Residue changes in a minibinder designed against a bleomycin resistance protein

The target is a bleomycin resistance protein from Phyllobacteriaceae, possibly a single domain of it: MDTTTIENCTPFVRVASMKLAIPFYSSIGFKEDWRRQFDSAFPIFLSVSRDGVRLFLSEHAGDGVLGTRLFLNVSDVDHFHAECVSNGVSVDEAPQDMAFGVRQMSLRDVDGNVLVFATPLPRRLF

The starting design is a helical minibinder of 91 residues: SKEDEKLLKKIFDVIDELVGLGVSRASLLKDFILWIVAKIPDKERAKRIALRVYKYVYDKGLLSREELEEVAKKYEKEQGITLEEVEKAIN

This is the structural model for those sequences.
Amino acid sequence: MDTTTIENCTPFVRVASMKLAIPFYSSIGFKEDWRRQFDSAFPIFLSVSRDGVRLFLSEHAGDGVLGTRLFLNVSDVDHFHAECVSNGVSVDEAPQDMAFGVRQMSLRDVDGNVLVFATPLPRRLF
Amino acid sequence: SKEDEKLLKKIFDVIDELVGLGVSRASLLKDFILWIVAKIPDKERAKRIALRVYKYVYDKGLLSREELEEVAKKYEKEQGITLEEVEKAIN
């Protein structure tokens, strides 16, 4: 069959200051892969990843709008929430069951970017 | 000068890399122009180097003439380079 596939996605996440952003993303387990900065006064472009999910954090003004939203599937949102609490992360919305069959929480970074984390709910046996 | 050509090569290499990563080309152009004028005290030298960056971006087809002129117009005061000077450099 003659087809092609989209193999992955790396979102650009606009941040105003990498100095302020890095602690937040580190606190939820994202680790720096590499960075690019031409000079100490130049905007920083940073690759971070966790569990095979990569984000590009960018101080370059054209790389996105401050305050975007990302939807992330996680294997266990309650365990992820417990990690956040233990790391002192302020939770925007605590885990809650949603009408469309997911258990969902959210976090907000220092620039107002919202990360939504969700896990499928178990099926009811009736 | 040899120093200017060395600096320009570094700038062009970083432009090529960041464009290849998907960084906004207009924002990248602006970031480099403003960095050049802030870091190079000799205004005439800074302007020459900045105009070489505008020309590189245009010649490589990284921005259309309209997009490049929009950057030049928007940052005319900050960069100390007129739209007319940019237009001359890329002709």

The site combines strand residues of the target (F12, W34, R36, F45 and F56) with loop residues (F38, D39, A41, F42, P43 and H60 to D63). It is rich in aromatic rings, with charged and polar groups among them. The binder meets it with helix 1, helix 2 and the loop that joins them.

All structures and outcomes described here are computed, and none has been measured at the bench. Each variant is built on, and compared with, the best design so far, called the template. Changes always refer to binder residues.

(1) I33S replaces a hydrophobic residue in helix 2 that has no steady contact with the target. The variant scores above the starting design and becomes the template. The serine makes no steady contact either, and binder L28 loses its packing against target F42, so the contacts do not explain the gain. An indirect effect on how helix 2 sits is possible.

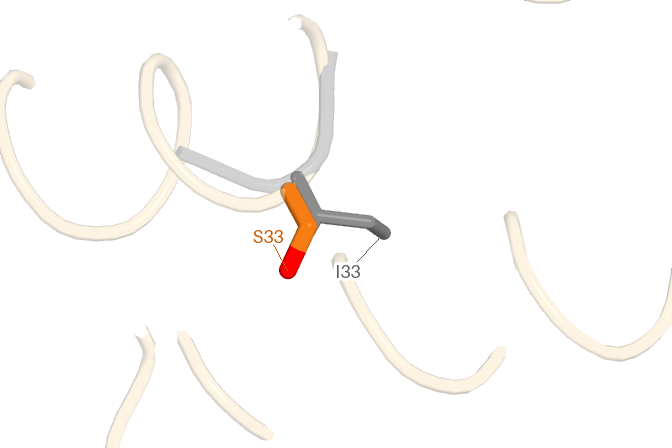
The I33S change, with no target residue near enough to draw; close-ups show the old side chain in gray, the new one in orange and any target residues in blue. Throughout, dashed lines are the polar contacts of just the one model drawn; the text follows the consensus of the predictions, so the two can differ.

(2) E17Q, V23I and D31F are made together. In helix 1, E17 forms a salt bridge with target R36; in the loop, V23 rests on target F45 and H60; and in helix 2, D31 lies against target F42 and P43 while hydrogen bonding to H60. The result falls far below the template, and the binder can no longer be placed with confidence. Removing two carboxylates that each had a polar partner is a plausible cause, though the three changes cannot be separated.

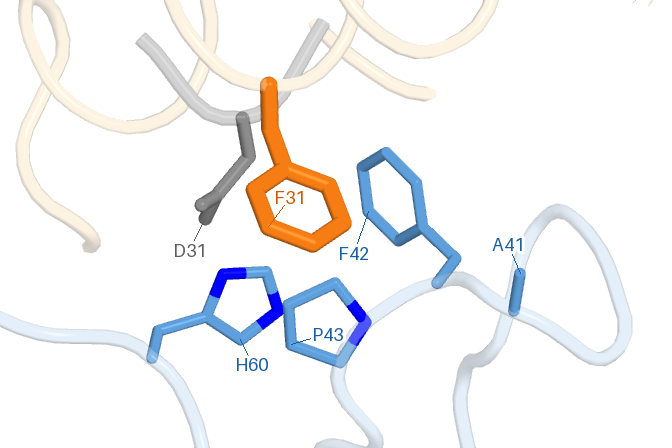
The D31F change beside target A41, F42, P43 and H60.

(3) S24N alters a loop residue that touches target G62 and makes a backbone hydrogen bond to D63. The variant scores level with the template and is not carried forward. Asparagine preserves both contacts and adds a hydrogen bond to the backbone of G62. The extra bond brings no evident benefit, perhaps because water can satisfy the same groups about equally well.

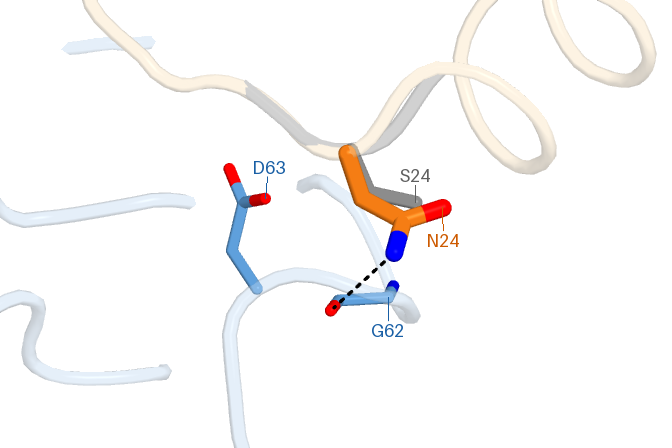
The S24N change beside target G62 and D63.

(4) E70K reverses a charge in helix 4, at a position with no steady target contact. The score is essentially unchanged, and E70 stays. The lysine also makes no steady contact, which suggests that the sign of the charge matters little this far from the site.

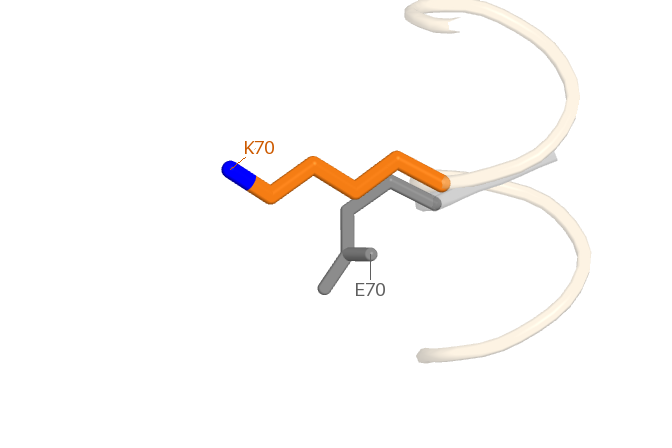
The E70K change, with no target residue close enough to be drawn.

(5) K2E reverses a charge at the start of helix 1, where the lysine has no lasting contact with the target. This variant ties with the template, which is retained. The glutamate stays clear of the interface. Further along the helix, binder K10 comes to lie against target F38, but with no accompanying improvement.

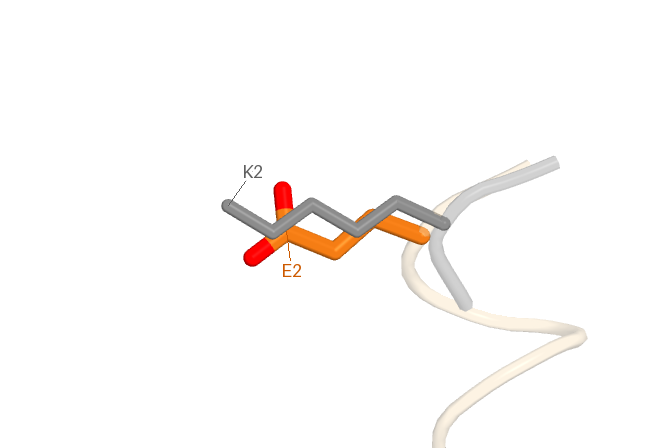
The K2E change, with no target residue in range of the close-up.

(6) E17I puts a branched hydrocarbon in place of the glutamate that lies along target R36 and pairs with its charge. It scores below the template. Isoleucine only grazes R36 and cannot form a salt bridge. Because this is the only change, the loss can be assigned to position 17, and the missing charge pair is the likely reason.

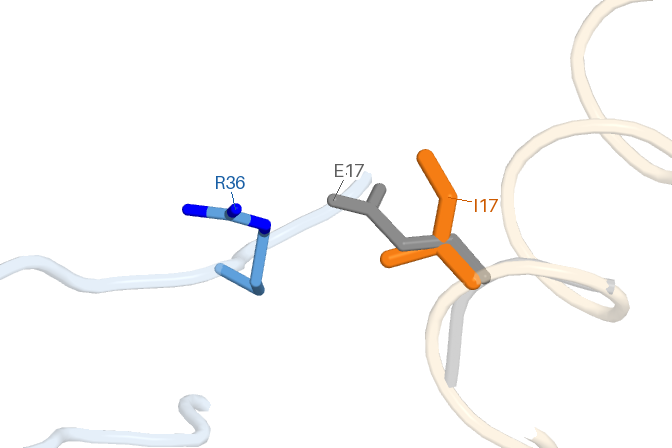
The E17I change beside target R36.

(7) L21Y, D31F and F32W each introduce a larger, aromatic side chain. L21, in helix 1, sits on target W34 and F45; D31 contacts target F42, P43 and H60; and F32, in helix 2, lies against target F38 and F42. The variant scores far below the template. Y21 extends its reach to F56, W32 keeps the partners of the phenylalanine, and F31 retains F42 and P43 and adds A61. However, the hydrogen bond to H60 is gone, and binder I11 loses target F38. The new packing apparently fails to make up for these losses, or the added bulk disturbs the fit.

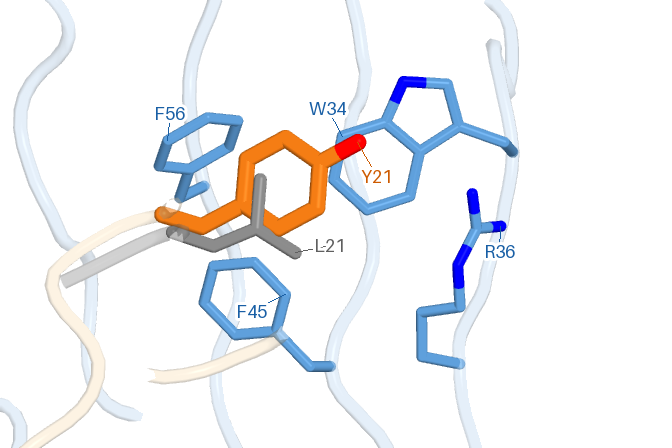
The L21Y change among target W34, R36, F45 and F56.

(8) V14I and E17S in helix 1 are combined with F32K in helix 2. V14 touches target F38, E17 pairs with R36, and F32 is set against F38 and F42. The score drops far below that of the template, and the prediction yields no reliable arrangement of the two chains. The salt bridge is forfeited and a charge is put where a ring lay between two target rings. Either could be costly, and the part played by V14I is unknown.

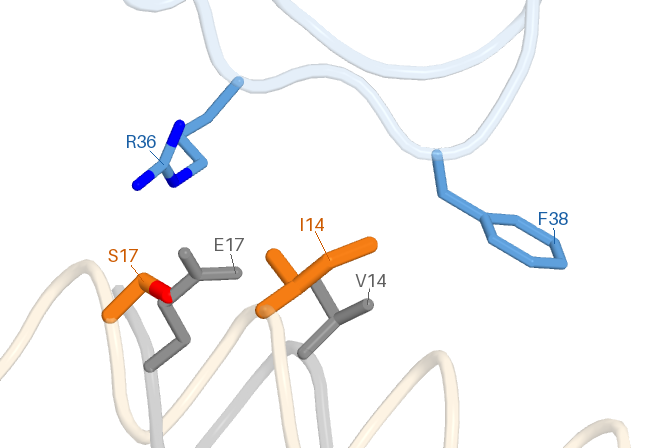
The E17S and V14I changes beside target R36 and F38.

(9) E17R, L21I and D31M alter the salt-bridge partner of target R36, the leucine on W34 and F45, and the aspartate bonded to H60. This combination lands far below the template, with the binder's position left uncertain. An arginine at 17 would be expected to repel R36, and methionine is a poor substitute for a carboxylate as a hydrogen-bond acceptor. The effect of the isoleucine is hidden among these.

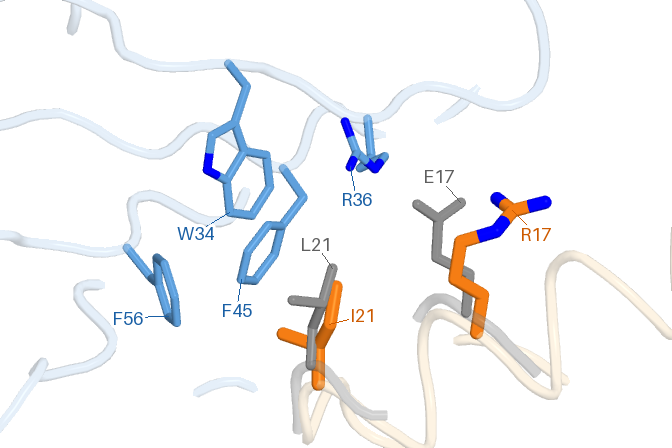
The L21I and E17R changes among target W34, R36, F45 and F56.

(10) L21F, G22M and D31L span the end of helix 1, the loop and helix 2. L21 rests on target W34 and F45, G22 only brushes F12 and D63, and D31 contacts F42, P43 and H60. Together they score far below the template. F21 reaches F56, as the tyrosine did, while M22 has only a glancing contact with F12. L31 keeps F42 and P43 but cannot hydrogen bond to H60. That loss, shared with variant 7, is a likely contributor, although a ring at 21 is also common to both and the loop may need the flexibility of glycine.

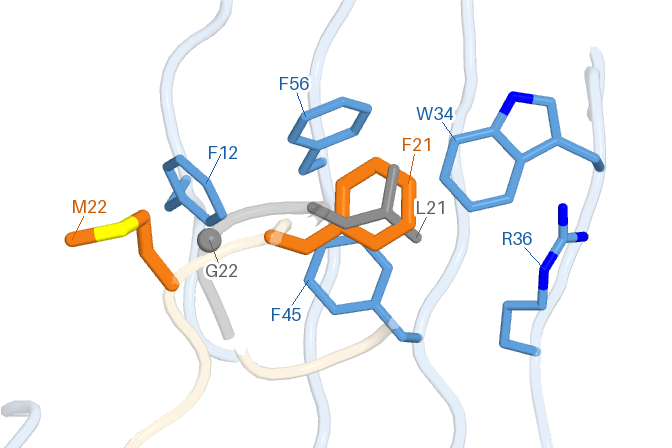
The L21F and G22M changes among target F12, W34, R36, F45 and F56.

(11) S24G, S27L and D31K all face the target loop from H60 to D63. S24 contacts G62 and D63, S27 in helix 2 skims H60, A61 and G62, and D31 bonds to H60 beside F42 and P43. The variant comes out far below the template, and no dependable binding pose emerges. Lysine reverses the charge next to H60, leucine may crowd the target backbone, and glycine may loosen the binder loop; their shares in the outcome are unresolved.

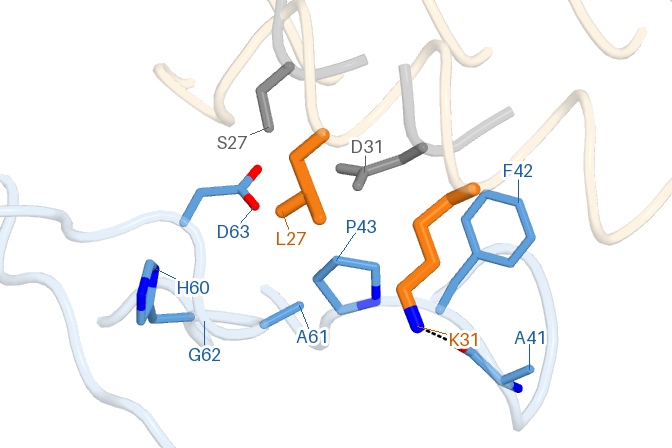
The D31K and S27L changes beside target A41 to P43 and H60 to D63.

(12) I11Y in helix 1 is joined by S27D and L28Y in helix 2. I11 lies against target F38, S27 lightly touches H60 to G62, and L28 makes only marginal contact with H60. The score is far below the template's, and the model of the complex is too uncertain to give contacts. The tyrosines may be too large for these positions, or the aspartate may be repelled by nearby target D63. This is also a large loss with E17 and D31 both in place, so those two alone do not secure the interface.

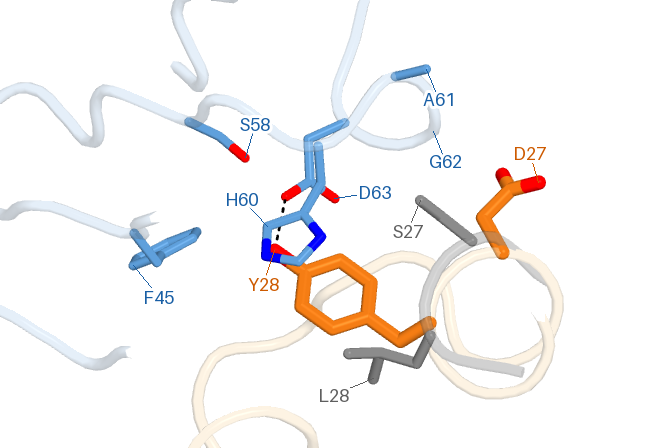
The L28Y and S27D changes beside target F45, S58 and H60 to D63.

(13) E17A trims the glutamate that pairs with target R36 to a methyl group. The variant scores below the template. Alanine has no steady contact with the target. Since a small and a bulky uncharged residue both lose ground here, the missing interaction with R36 is a better explanation than crowding.

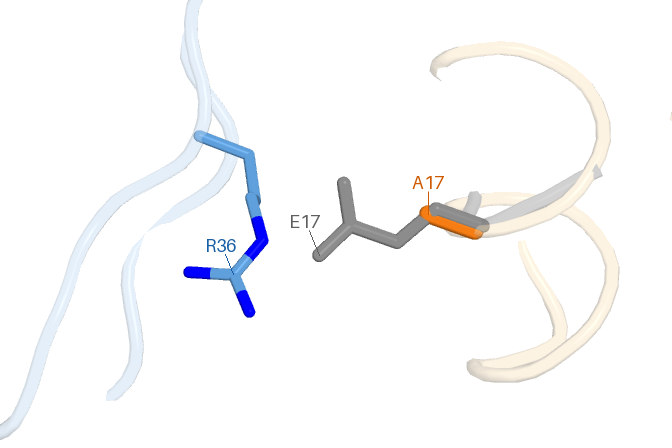
The E17A change beside target R36.

(14) D31M, now made alone, replaces the aspartate that rests on target F42 and P43 and hydrogen bonds to H60. It scores below the template. Methionine preserves the packing but gives up the hydrogen bond, which suggests that the polar contact matters even beside an aromatic ring. The drop is smaller than in variant 9, so E17R, L21I or both probably added to that loss.

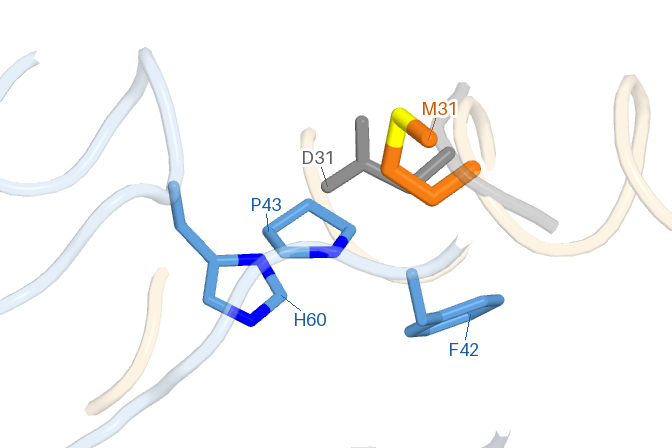
The D31M change beside target F42, P43 and H60.

(15) V14S and E17D in helix 1 are combined with K88E in helix 5. V14 touches target F38, E17 pairs with R36, and K88 has no steady target contact. This variant scores above the template and replaces it, carrying all three changes forward along with I33S. S14 still touches F38, D17 keeps both the packing and the salt bridge with R36, and E88 remains off the interface. In addition, binder K10 now lies on F38 and L21 on R36. The smaller side chains may let helix 1 settle closer to the target, but no single change can be credited, and the K10 contact appeared without benefit in variant 5.

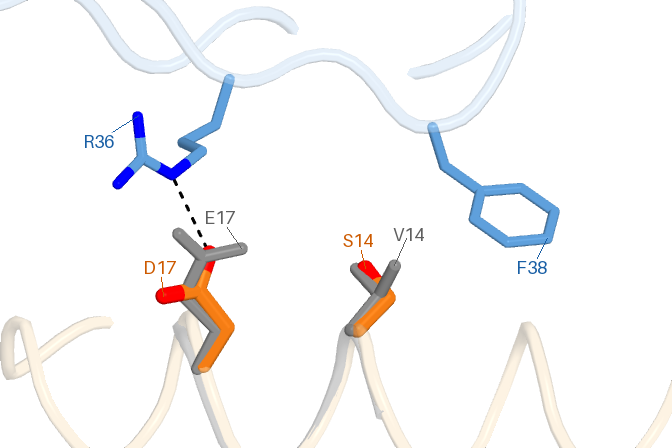
The E17D and V14S changes beside target R36 and F38.

(16) I11V, L21D and V23S change three aliphatic contacts: I11 with target F38, L21 with W34, R36 and F45, and V23 with F45 and H60. The result is below the new template. V11 still touches F38, and D21 keeps the leucine's partners while adding a salt bridge to R36. S23 trades its packing for a hydrogen bond to target D63. Elsewhere, binder L18 gains F45 and D31 loses P43. The new polar bonds probably do not repay the cost of placing a carboxylate against aromatic rings and removing the valine from F45, though the changes are not isolated.

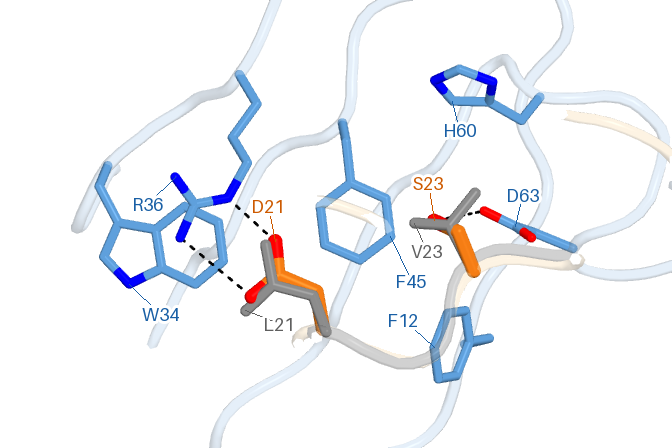
The L21D and V23S changes among target F12, W34, R36, F45, H60 and D63.

(17) L18F in helix 1 accompanies L28I and K30Q in helix 2. L18 lies against target R36, while L28 and K30 have only slight contact with H60 and A61, respectively. The variant scores below the template and is set aside. F18 keeps R36 and reaches F42 and H60, I28 has no steady target contact, and Q30 remains marginal at A61. The wider contact does not account for a lower score; the ring may crowd the site, or the β-branched isoleucine may suit helix 2 less well.

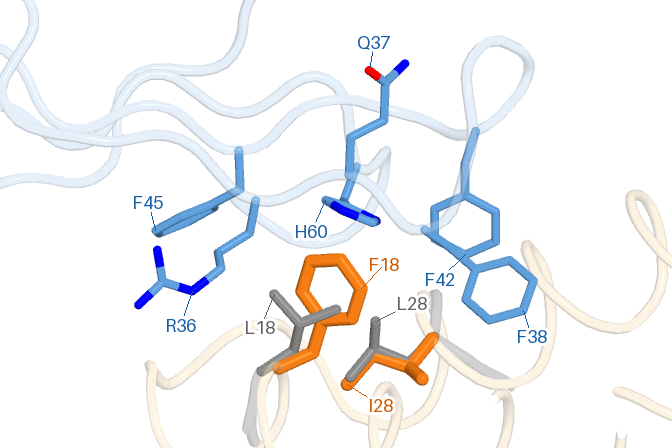
The L18F and L28I changes among target R36, Q37, F38, F42, F45 and H60.

The best design overall is variant 15, which differs from the start by V14S, E17D, I33S and K88E. It scores above the starting design, and its interface is predicted with confidence: SKEDEKLLKKIFDSIDDLVGLGVSRASLLKDFSLWIVAKIPDKERAKRIALRVYKYVYDKGLLSREELEEVAKKYEKEQGITLEEVEEAIN

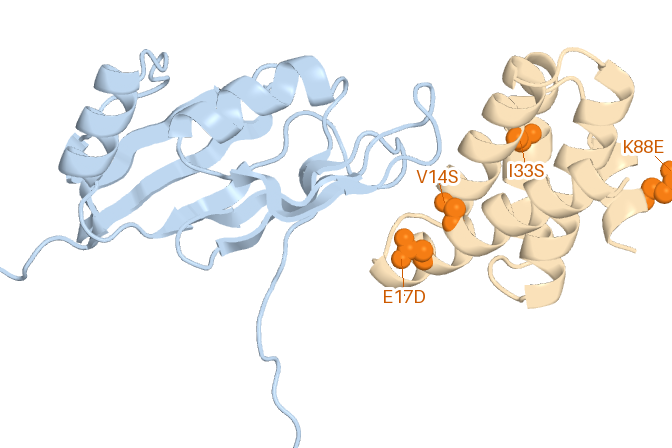
The final complex, with the target in pale blue, the binder in pale orange and the side chains that differ from the start as orange spheres.

For this target, the predictions favor two acidic anchors on the binder, each supported by single changes. Position 17 should form a salt bridge with target R36, through either glutamate or aspartate. Position 31 is best left as an aspartate that hydrogen bonds to target H60 while resting on F42 and P43; every variant that replaces it scores lower.

Around these anchors, the best model covers the target's rings with mostly hydrophobic side chains, although the evidence here is less direct. Binder L18 lies on R36, L21 on W34, R36 and F45, and V23 on F45 and H60. Binder F32 and W35 cover F38 and F42, with W35 also hydrogen bonding to D39. Binder K10, I11 and S14 complete the contact with F38, so a small polar residue is acceptable at 14. Binder S24 and S27 meet the target loop from A61 to D63 through backbone hydrogen bonds, and asparagine serves about as well at 24. Away from the site, serine is favored over isoleucine at 33, while charge reversal at 2 or 70 makes little difference.

The predictions argue chiefly against removing either acid. They also caution, from combined changes only, against new aromatic bulk at 11, 18, 21 or 28 and against charged or polar replacements at 21, 23 or 32. An additional contact is not in itself a sign of tighter predicted binding.